Side-chain replacements in a nanobody against 5-hydroxyisourate hydrolase

The starting design was a 116-residue nanobody, modelled with its CDR3 loop and part of its framework lying against 5-hydroxyisourate hydrolase from the Terrabacteria group. All structures and binding outcomes here were computed predictions, and none was measured.

Target sequence: MTGLSTHVLDAVCGVPAVGVGVSLQDAAGGEVASGVTDSDGRIAQVNTDALVPGIYHLVFDTGEWFADNDIRGFYPEVDICFTVDDPDRHYHVPLLLSPYSYSTYRGS

Starting design: QLQLVESGGGLVQAGGSMRLSCAASGSGDDVFEGWHRQAPGKQRELVAAIILGGIYYDDSVKGRFTISRDNTKNTVYLQMNSLKVEDTAVYYCARILEDDFDRFYWGQGTQVTVSS

The two are predicted to dock like this:
């Protein structure tokens, strides 16, 4: 699939994180696209148009998700800055989320 | 296919020690290797994990539990010291693989019972 995808996993319960708001932003802070993780914790494609080369931020509204799930979490949001250098390839930027820790890496 | 097998559980007196092992059959680069536990009537909770080389402990076990890995045996250990009755649960090992970040791989679980 051409574009940008994400997947949020709840590390504490060992299940997908459903209903996480996600904003894709360009280098100037303008919102390019947004979405909400589905029942499998996924947004299969965040962007509606091809991404031009540049710097982007994938911003997860983890604070609202923590609150909605009665979790006392440290992160009001998680901001993952990454580079798009080939607009024709697929980018997967997942999030493994805990109340006081998170991890990401470039998936495939 | 990745299979995870826990061992080392059982009955132990409060204040005692126990070591759990999680052997994996299969290959892949791990991004998460951890232990969860579930007491009766409670949600499964993360106890300890190795996440991309970093180590996490839940506050309730910090200082008492140690997670470690033997790469040559593809095995992850949980050393549990100063055990308390509230540590009683089924302990599950879990992994997330780099090329299959979309899911947790779970073991079958091993019972740990701490008696007073």
């Amino acid at each position: 699939m051409t574009g940008l995808s994400t997947h949020v996993l709840d590390a504490v319960c060992g299940v997908p994180a459903v209903g996480v708001g996600v904003s894709l932003q360009d280098a100037a802070g303008g919102e390019v696209a947004s979405g909400v993780t589905d029942s499998d914790g996924r947004i299969a494609q965040v962007n509606t148009d091809a991404l031009v080369p540049g710097i982007y931020h994938l911003v997860f509204d983890t604070g609202e998700w923590f609150a909605d799930n009665d979790i006392r979490g440290f992160y009001p949001e998680v901001d993952i800055c990454f580079t798009v250098d080939d607009p024709d390839r697929h980018y997967h930027v997942p999030l493994l989320l805990s109340p006081y820790s998170y991890s990401t890496y470039r998936g495939s | 296919q990745l299979q995870l097998v826990e061992s080392g559980g059982g009955l132990v007196q409060a204040g005692g020690s126990m070591r759990l092992s999680c052997a994996a059959s299969g290959s892949g680069d791990d991004v998460f290797e951890g232990w969860h536990r579930q007491a009766p009537g409670k949600q499964r909770e993360l106890v300890a994990a190795i996440i991309l080389g970093g180590i996490y402990y839940d506050d309730s076990v910090k200082g008492r539990f140690t997670i470690s890995r033997d790469n040559t045996k593809n095995t992850v250990y949980l050393q549990m010291n100063s055990l308390k009755v509230e540590d009683t649960a089924v302990y599950y090992c879990a992994r997330i693989l780099e090329d299959d970040f979309d899911r947790f791989y779970w073991g079958q679980g091993t019972q740990v019972t701490v008696s007073s």

Residues were numbered sequentially along each chain, without an antibody numbering scheme. In the binder's framework, H36 hydrogen-bonded to the backbone of target A11 and V12, L46 lay against target V12 and paired with it backbone to backbone, and W106 rested on target G14. Binder F32 in CDR1 and I96 in CDR3 both met target L96.

Further along CDR3, E98 lay against target Y105, F101 against target P94, L96 and Y105, and F104 against target L9 and G14. Binder D102 formed a hydrogen bond with target H7 and a salt bridge with target R42. Each trial made one replacement in the working design, meaning the best binder up to that point.

Trial 1 made V31L in CDR1, which appeared neutral for predicted binding. Valine had no steady contact with the target, whereas the longer leucine reached target Y105. The added hydrophobic contact brought no clear benefit, and V31 was kept.

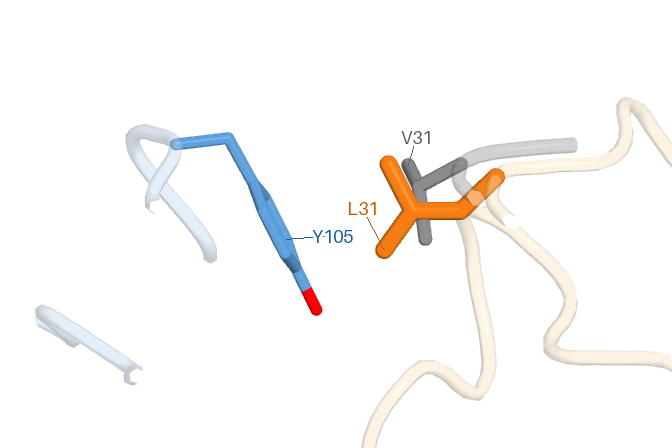
V31L is shown near target Y105, with the old side chain in gray, the new one in orange and the target residue in blue. Dashes in these pictures mark polar contacts in a single prediction; only those that persist from model to model count as bonds in the text.

Trial 2 compared F104M in CDR3 with the working design, and the computed outcome was negative for binding. Phenylalanine had covered target strand residues L9 and G14; with methionine, the binder could not be placed reliably. Glycine leaves its backbone exposed, and a flat ring may cover such a surface better than a flexible chain.

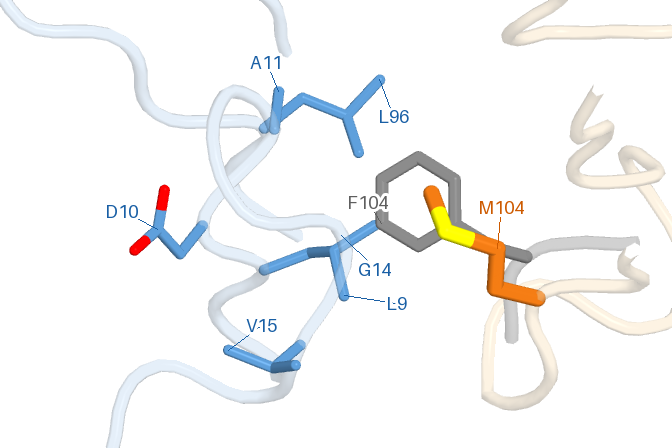
F104M is shown with target L9, D10, A11, G14, V15 and L96.

Once F104R was introduced in trial 3, the nanobody became a weaker binder in the prediction. No dependable arrangement emerged to show where the arginine went. Putting a charge where the ring had met target L9 and G14 was probably costly, even with the acidic target D10 nearby.

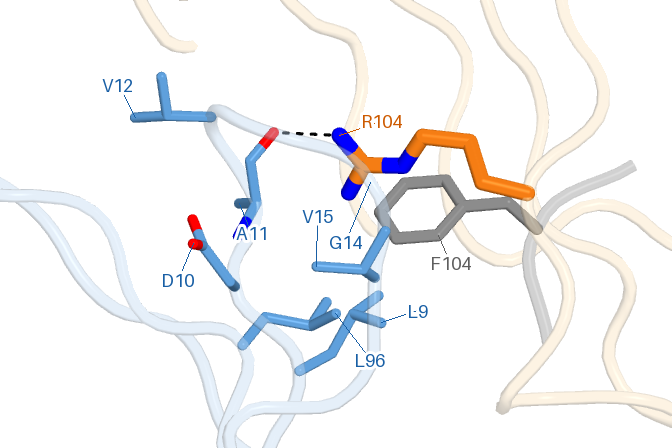
F104R is shown with target L9 through V12, G14, V15 and L96.

In trial 4, the binder bearing E98S in CDR3 was predicted to hold the target about as well as the working design. Glutamate had leaned on target Y105, but the serine model was too uncertain to assign contacts. The tie suggested that glutamate contributed little here, though it stayed in place.

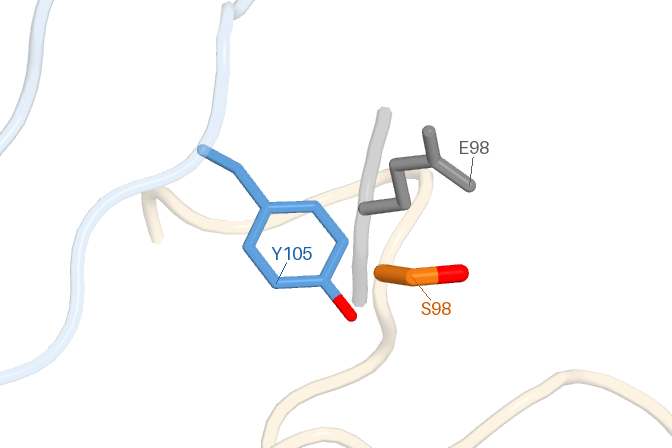
E98S is shown beside target Y105.

Trial 5 made F104L, which appeared to compromise predicted binding. Leucine preserved the hydrophobic character of the residue facing target L9 and G14, yet the complex had no trustworthy geometry. Together with the methionine result, this suggested that the patch needed the size or flatness of phenylalanine as well as a nonpolar surface.

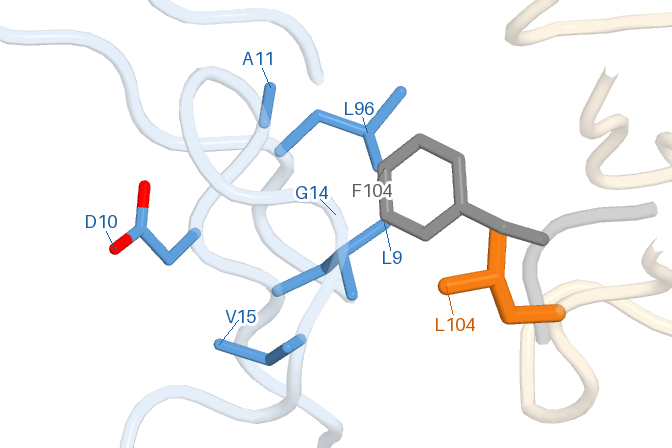
F104L is shown among target residues including L9, G14 and V15.

Trial 6 set D102S in CDR3 against the working design, and computed binding was essentially flat. Serine gave up the hydrogen bond to target H7 and the salt bridge to target R42, only grazing target D40 and R42. Elsewhere, binder F101 gained contact with target H7 while binder F104 lost target L9. The new contact may have offset some of the losses, and D102 was retained.

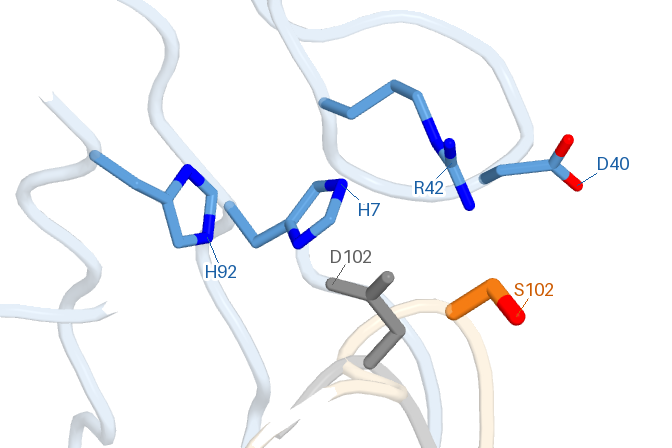
D102S is shown with target H7, D40, R42 and H92.

With F32D introduced into CDR1 in trial 7, the modelled binding became weaker. Phenylalanine had rested on target L96, and the aspartate variant found no well-defined position on the target. A short, charged side chain is a poor partner for leucine, so the loss of hydrophobic contact was a likely cause.

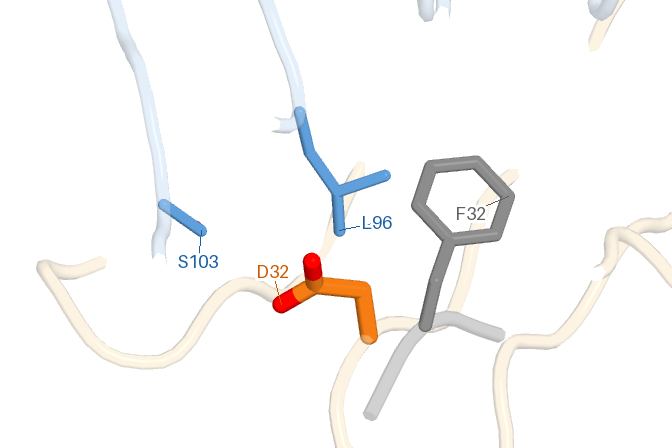
F32D is shown with target L96 and S103.

The binder bearing F104N, in trial 8, was expected to hold the target less well than the working design. Its contacts could not be read with confidence. A small polar amide presumably could not replace the ring over target L9 and G14, and F104 stayed.

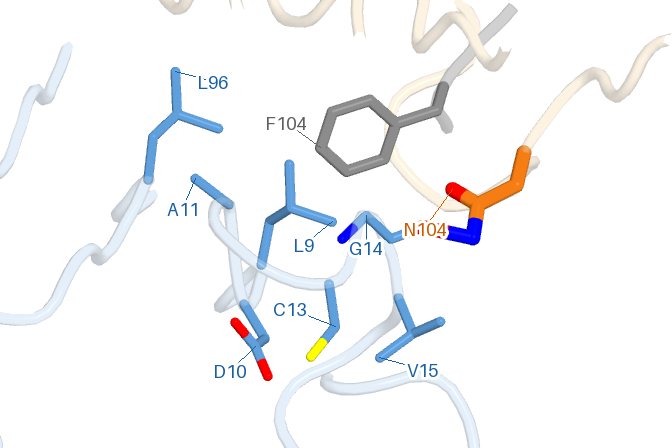
F104N is shown among target residues including L9, C13 and G14.

Trial 9 made V31K, which the calculation indicated would impair binding. Valine had no steady contact to lose, and the lysine variant could not be positioned reliably, so the contacts did not explain the result. Since leucine had been tolerated, the charge or greater reach of lysine may have been responsible.

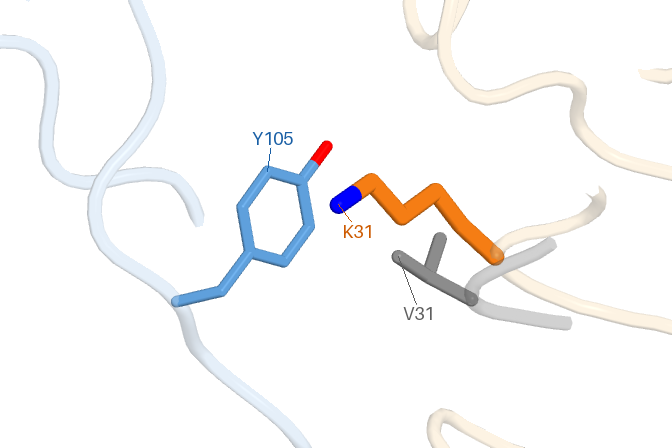
V31K is shown near target Y105.

Trial 10 compared D100E in CDR3 with the working design, and the computed outcome was positive for binding. Aspartate had made no steady contact, and glutamate merely brushed target S108. The larger changes lay elsewhere: the backbone of binder F101 gained a hydrogen bond to target R42, and binder D102 gained one to target Y105. Meanwhile, F101 stopped resting on target P94 and Y105, and binder E98 came away from Y105.

The extra methylene therefore seemed to act indirectly, reseating the loop so that it traded some nonpolar contact for hydrogen bonds. D100E was carried forward.

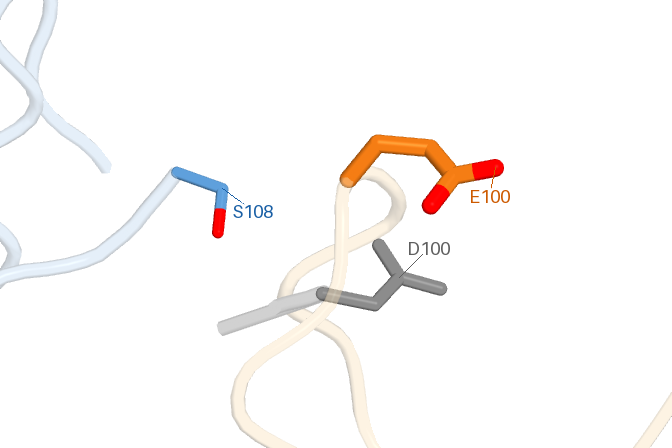
D100E is shown near target S108, with the old binder laid onto the new pose.

Once D102E was added in trial 11, the nanobody became a tighter binder by prediction. In the working design, D102 now hydrogen-bonded to target H7, H92 and Y105, bonded to H7 through its backbone too, and lay against these residues and target P94. Glutamate kept all of this except the close packing with H92.

With no new partner, the contacts did not readily explain the gain. The longer chain may have let the carboxylate reach the same polar groups with less strain. The working design became D100E+D102E.

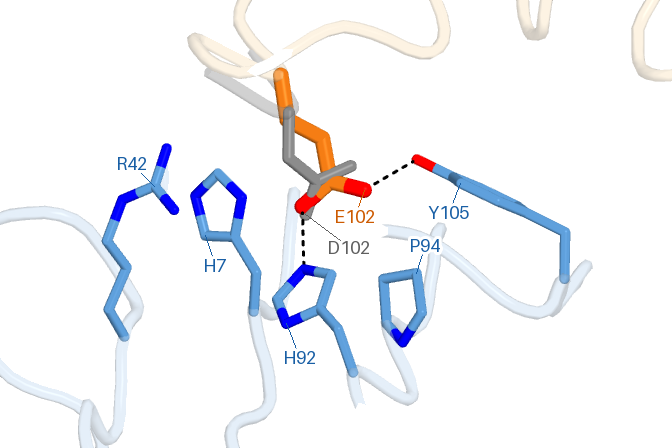
D102E is shown with target H7, R42, H92, P94 and Y105.

In trial 12, the binder bearing E102M was predicted to hold the target far less well than the working design, and its placement was unresolved. Methionine has roughly the reach of glutamate but lacks the oxygens that could accept hydrogen bonds from target H7, H92 and Y105. Length alone seemed insufficient at this polar site.

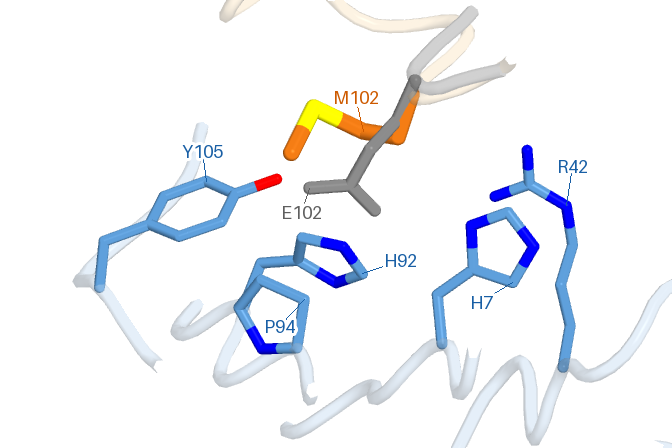
E102M is shown with target H7, R42, H92, P94 and Y105.

Trial 13 made L52Q in CDR2, which appeared to weaken modelled binding. Leucine had lain against target Y105, whereas glutamine only skimmed it. Binder E102 picked up close contact with target H92, but this apparently did not make up for losing a nonpolar partner for the tyrosine ring.

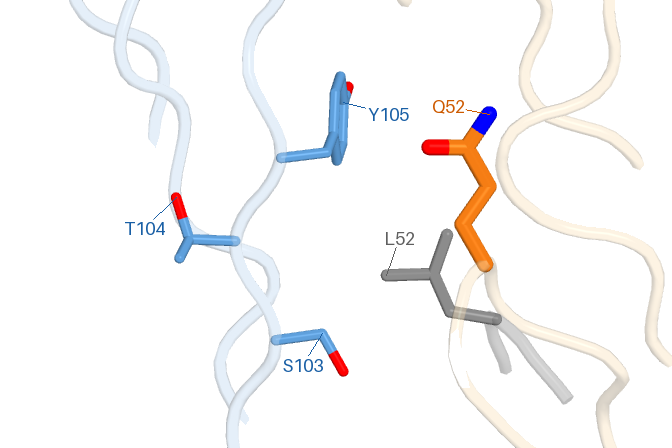
L52Q is shown with target S103, T104 and Y105.

Trial 14 weighed L52R against the working design, and the computed effect on binding was negative. Arginine made only glancing contact with target S103 and Y105, in place of leucine's firmer contact with the tyrosine. Both a neutral polar residue and a charged one had now fared worse, suggesting a hydrophobic role for this position. L52 was kept.

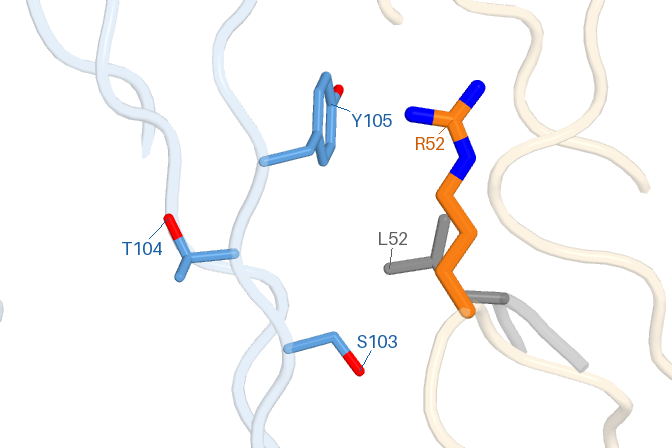
L52R is shown with target S103, T104 and Y105.

Once E102L was introduced in trial 15, the predicted binding became far weaker, and no reliable complex was obtained. Leucine might in principle lie against target P94 or Y105, but its side chain cannot hydrogen-bond to target H7, H92 or Y105. As with methionine, the large loss pointed to the importance of those polar interactions.

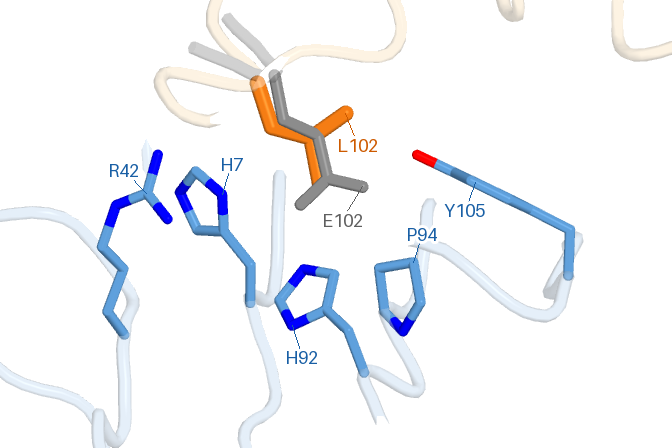
E102L is shown with target H7, R42, H92, P94 and Y105.

The binder bearing F104H, in trial 16, was expected to hold the target much less well than the working design. Phenylalanine had still covered target L9 and G14, while the histidine variant had no dependable placement. Histidine is flat and aromatic but smaller and more polar, so a ring alone did not seem enough.

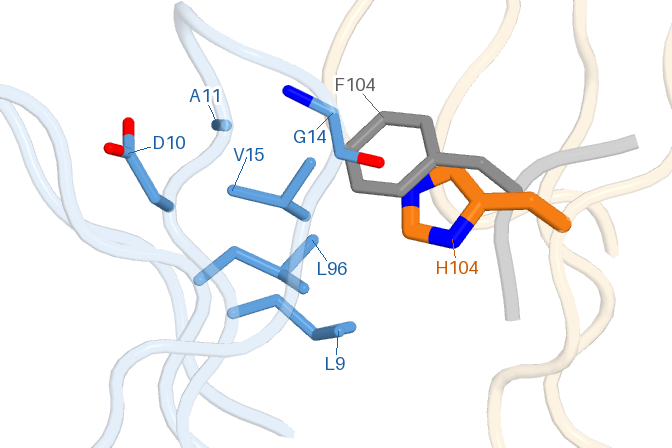
F104H is shown with target L9, D10, A11, G14, V15 and L96.

Trial 17 made F104N again, now on D100E+D102E, and it appeared to compromise predicted binding severely. The model once more left open what became of the contact with target L9 and G14. The gains elsewhere in CDR3 had evidently not made phenylalanine dispensable, and the steeper fall may partly have reflected comparison with a better working design.

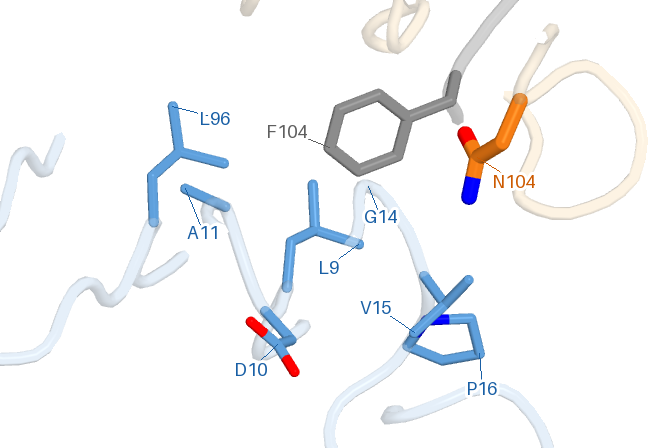
F104N is shown among target residues including L9, G14 and P16.

Trial 18 compared E98N with the working design, and the computed outcome was strongly positive for binding. Glutamate had by then only fleeting contact with target R106 and G107. Asparagine settled against target Y105 and hydrogen-bonded to the backbone of target R106.

Its shorter, neutral amide can both donate and accept hydrogen bonds, which probably suited this loop. Serine had brought no gain here, although it was tried before the other CDR3 changes and was not directly comparable. E98N was carried forward.

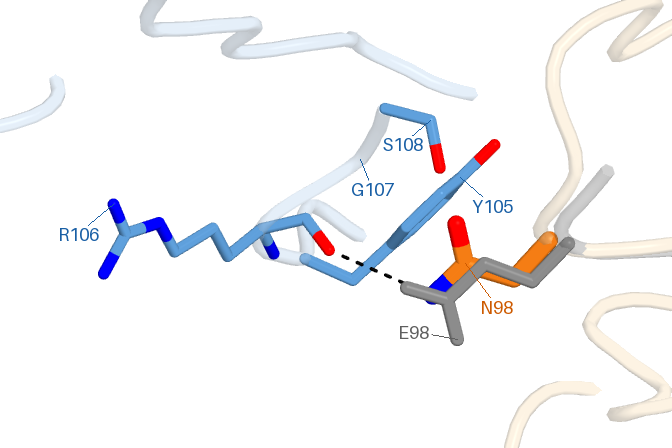
E98N is shown with target Y105, R106, G107 and S108.

The best design in the series was E98N+D100E+D102E. It ranked far above the start in predicted binding, and its interface was modelled with confidence.

Final design: QLQLVESGGGLVQAGGSMRLSCAASGSGDDVFEGWHRQAPGKQRELVAAIILGGIYYDDSVKGRFTISRDNTKNTVYLQMNSLKVEDTAVYYCARILNDEFERFYWGQGTQVTVSS

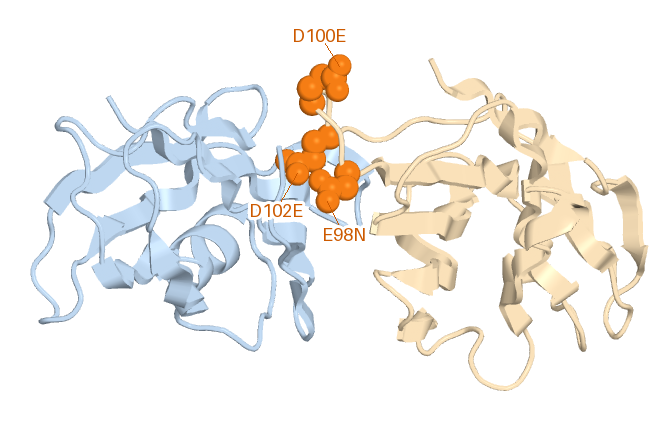
The whole final complex is shown with the target in pale blue, the binder in pale orange and the side chains of E98N+D100E+D102E as orange spheres.

Overall, the predictions favored a binder that paired a polar CDR3 anchor with hydrophobic support. At binder position 102 they preferred glutamate, hydrogen-bonded to target H7, H92 and Y105. They favored asparagine at 98, against target Y105 and the R106 backbone, and glutamate at 100, apparently for its effect on the loop. The support came from binder F104 over target L9 and G14, binder F32 on target L96, and binder L52 on target Y105. Framework residues H36, L46 and W106 held target A11, V12 and G14 in both the starting and final models, but were never varied.

The predictions argued against a nonpolar replacement for binder E102, aspartate at 32, lysine at 31, and glutamine or arginine at 52. At binder position 104 they favored phenylalanine over every alternative tried, whether aliphatic, polar, charged or a smaller ring.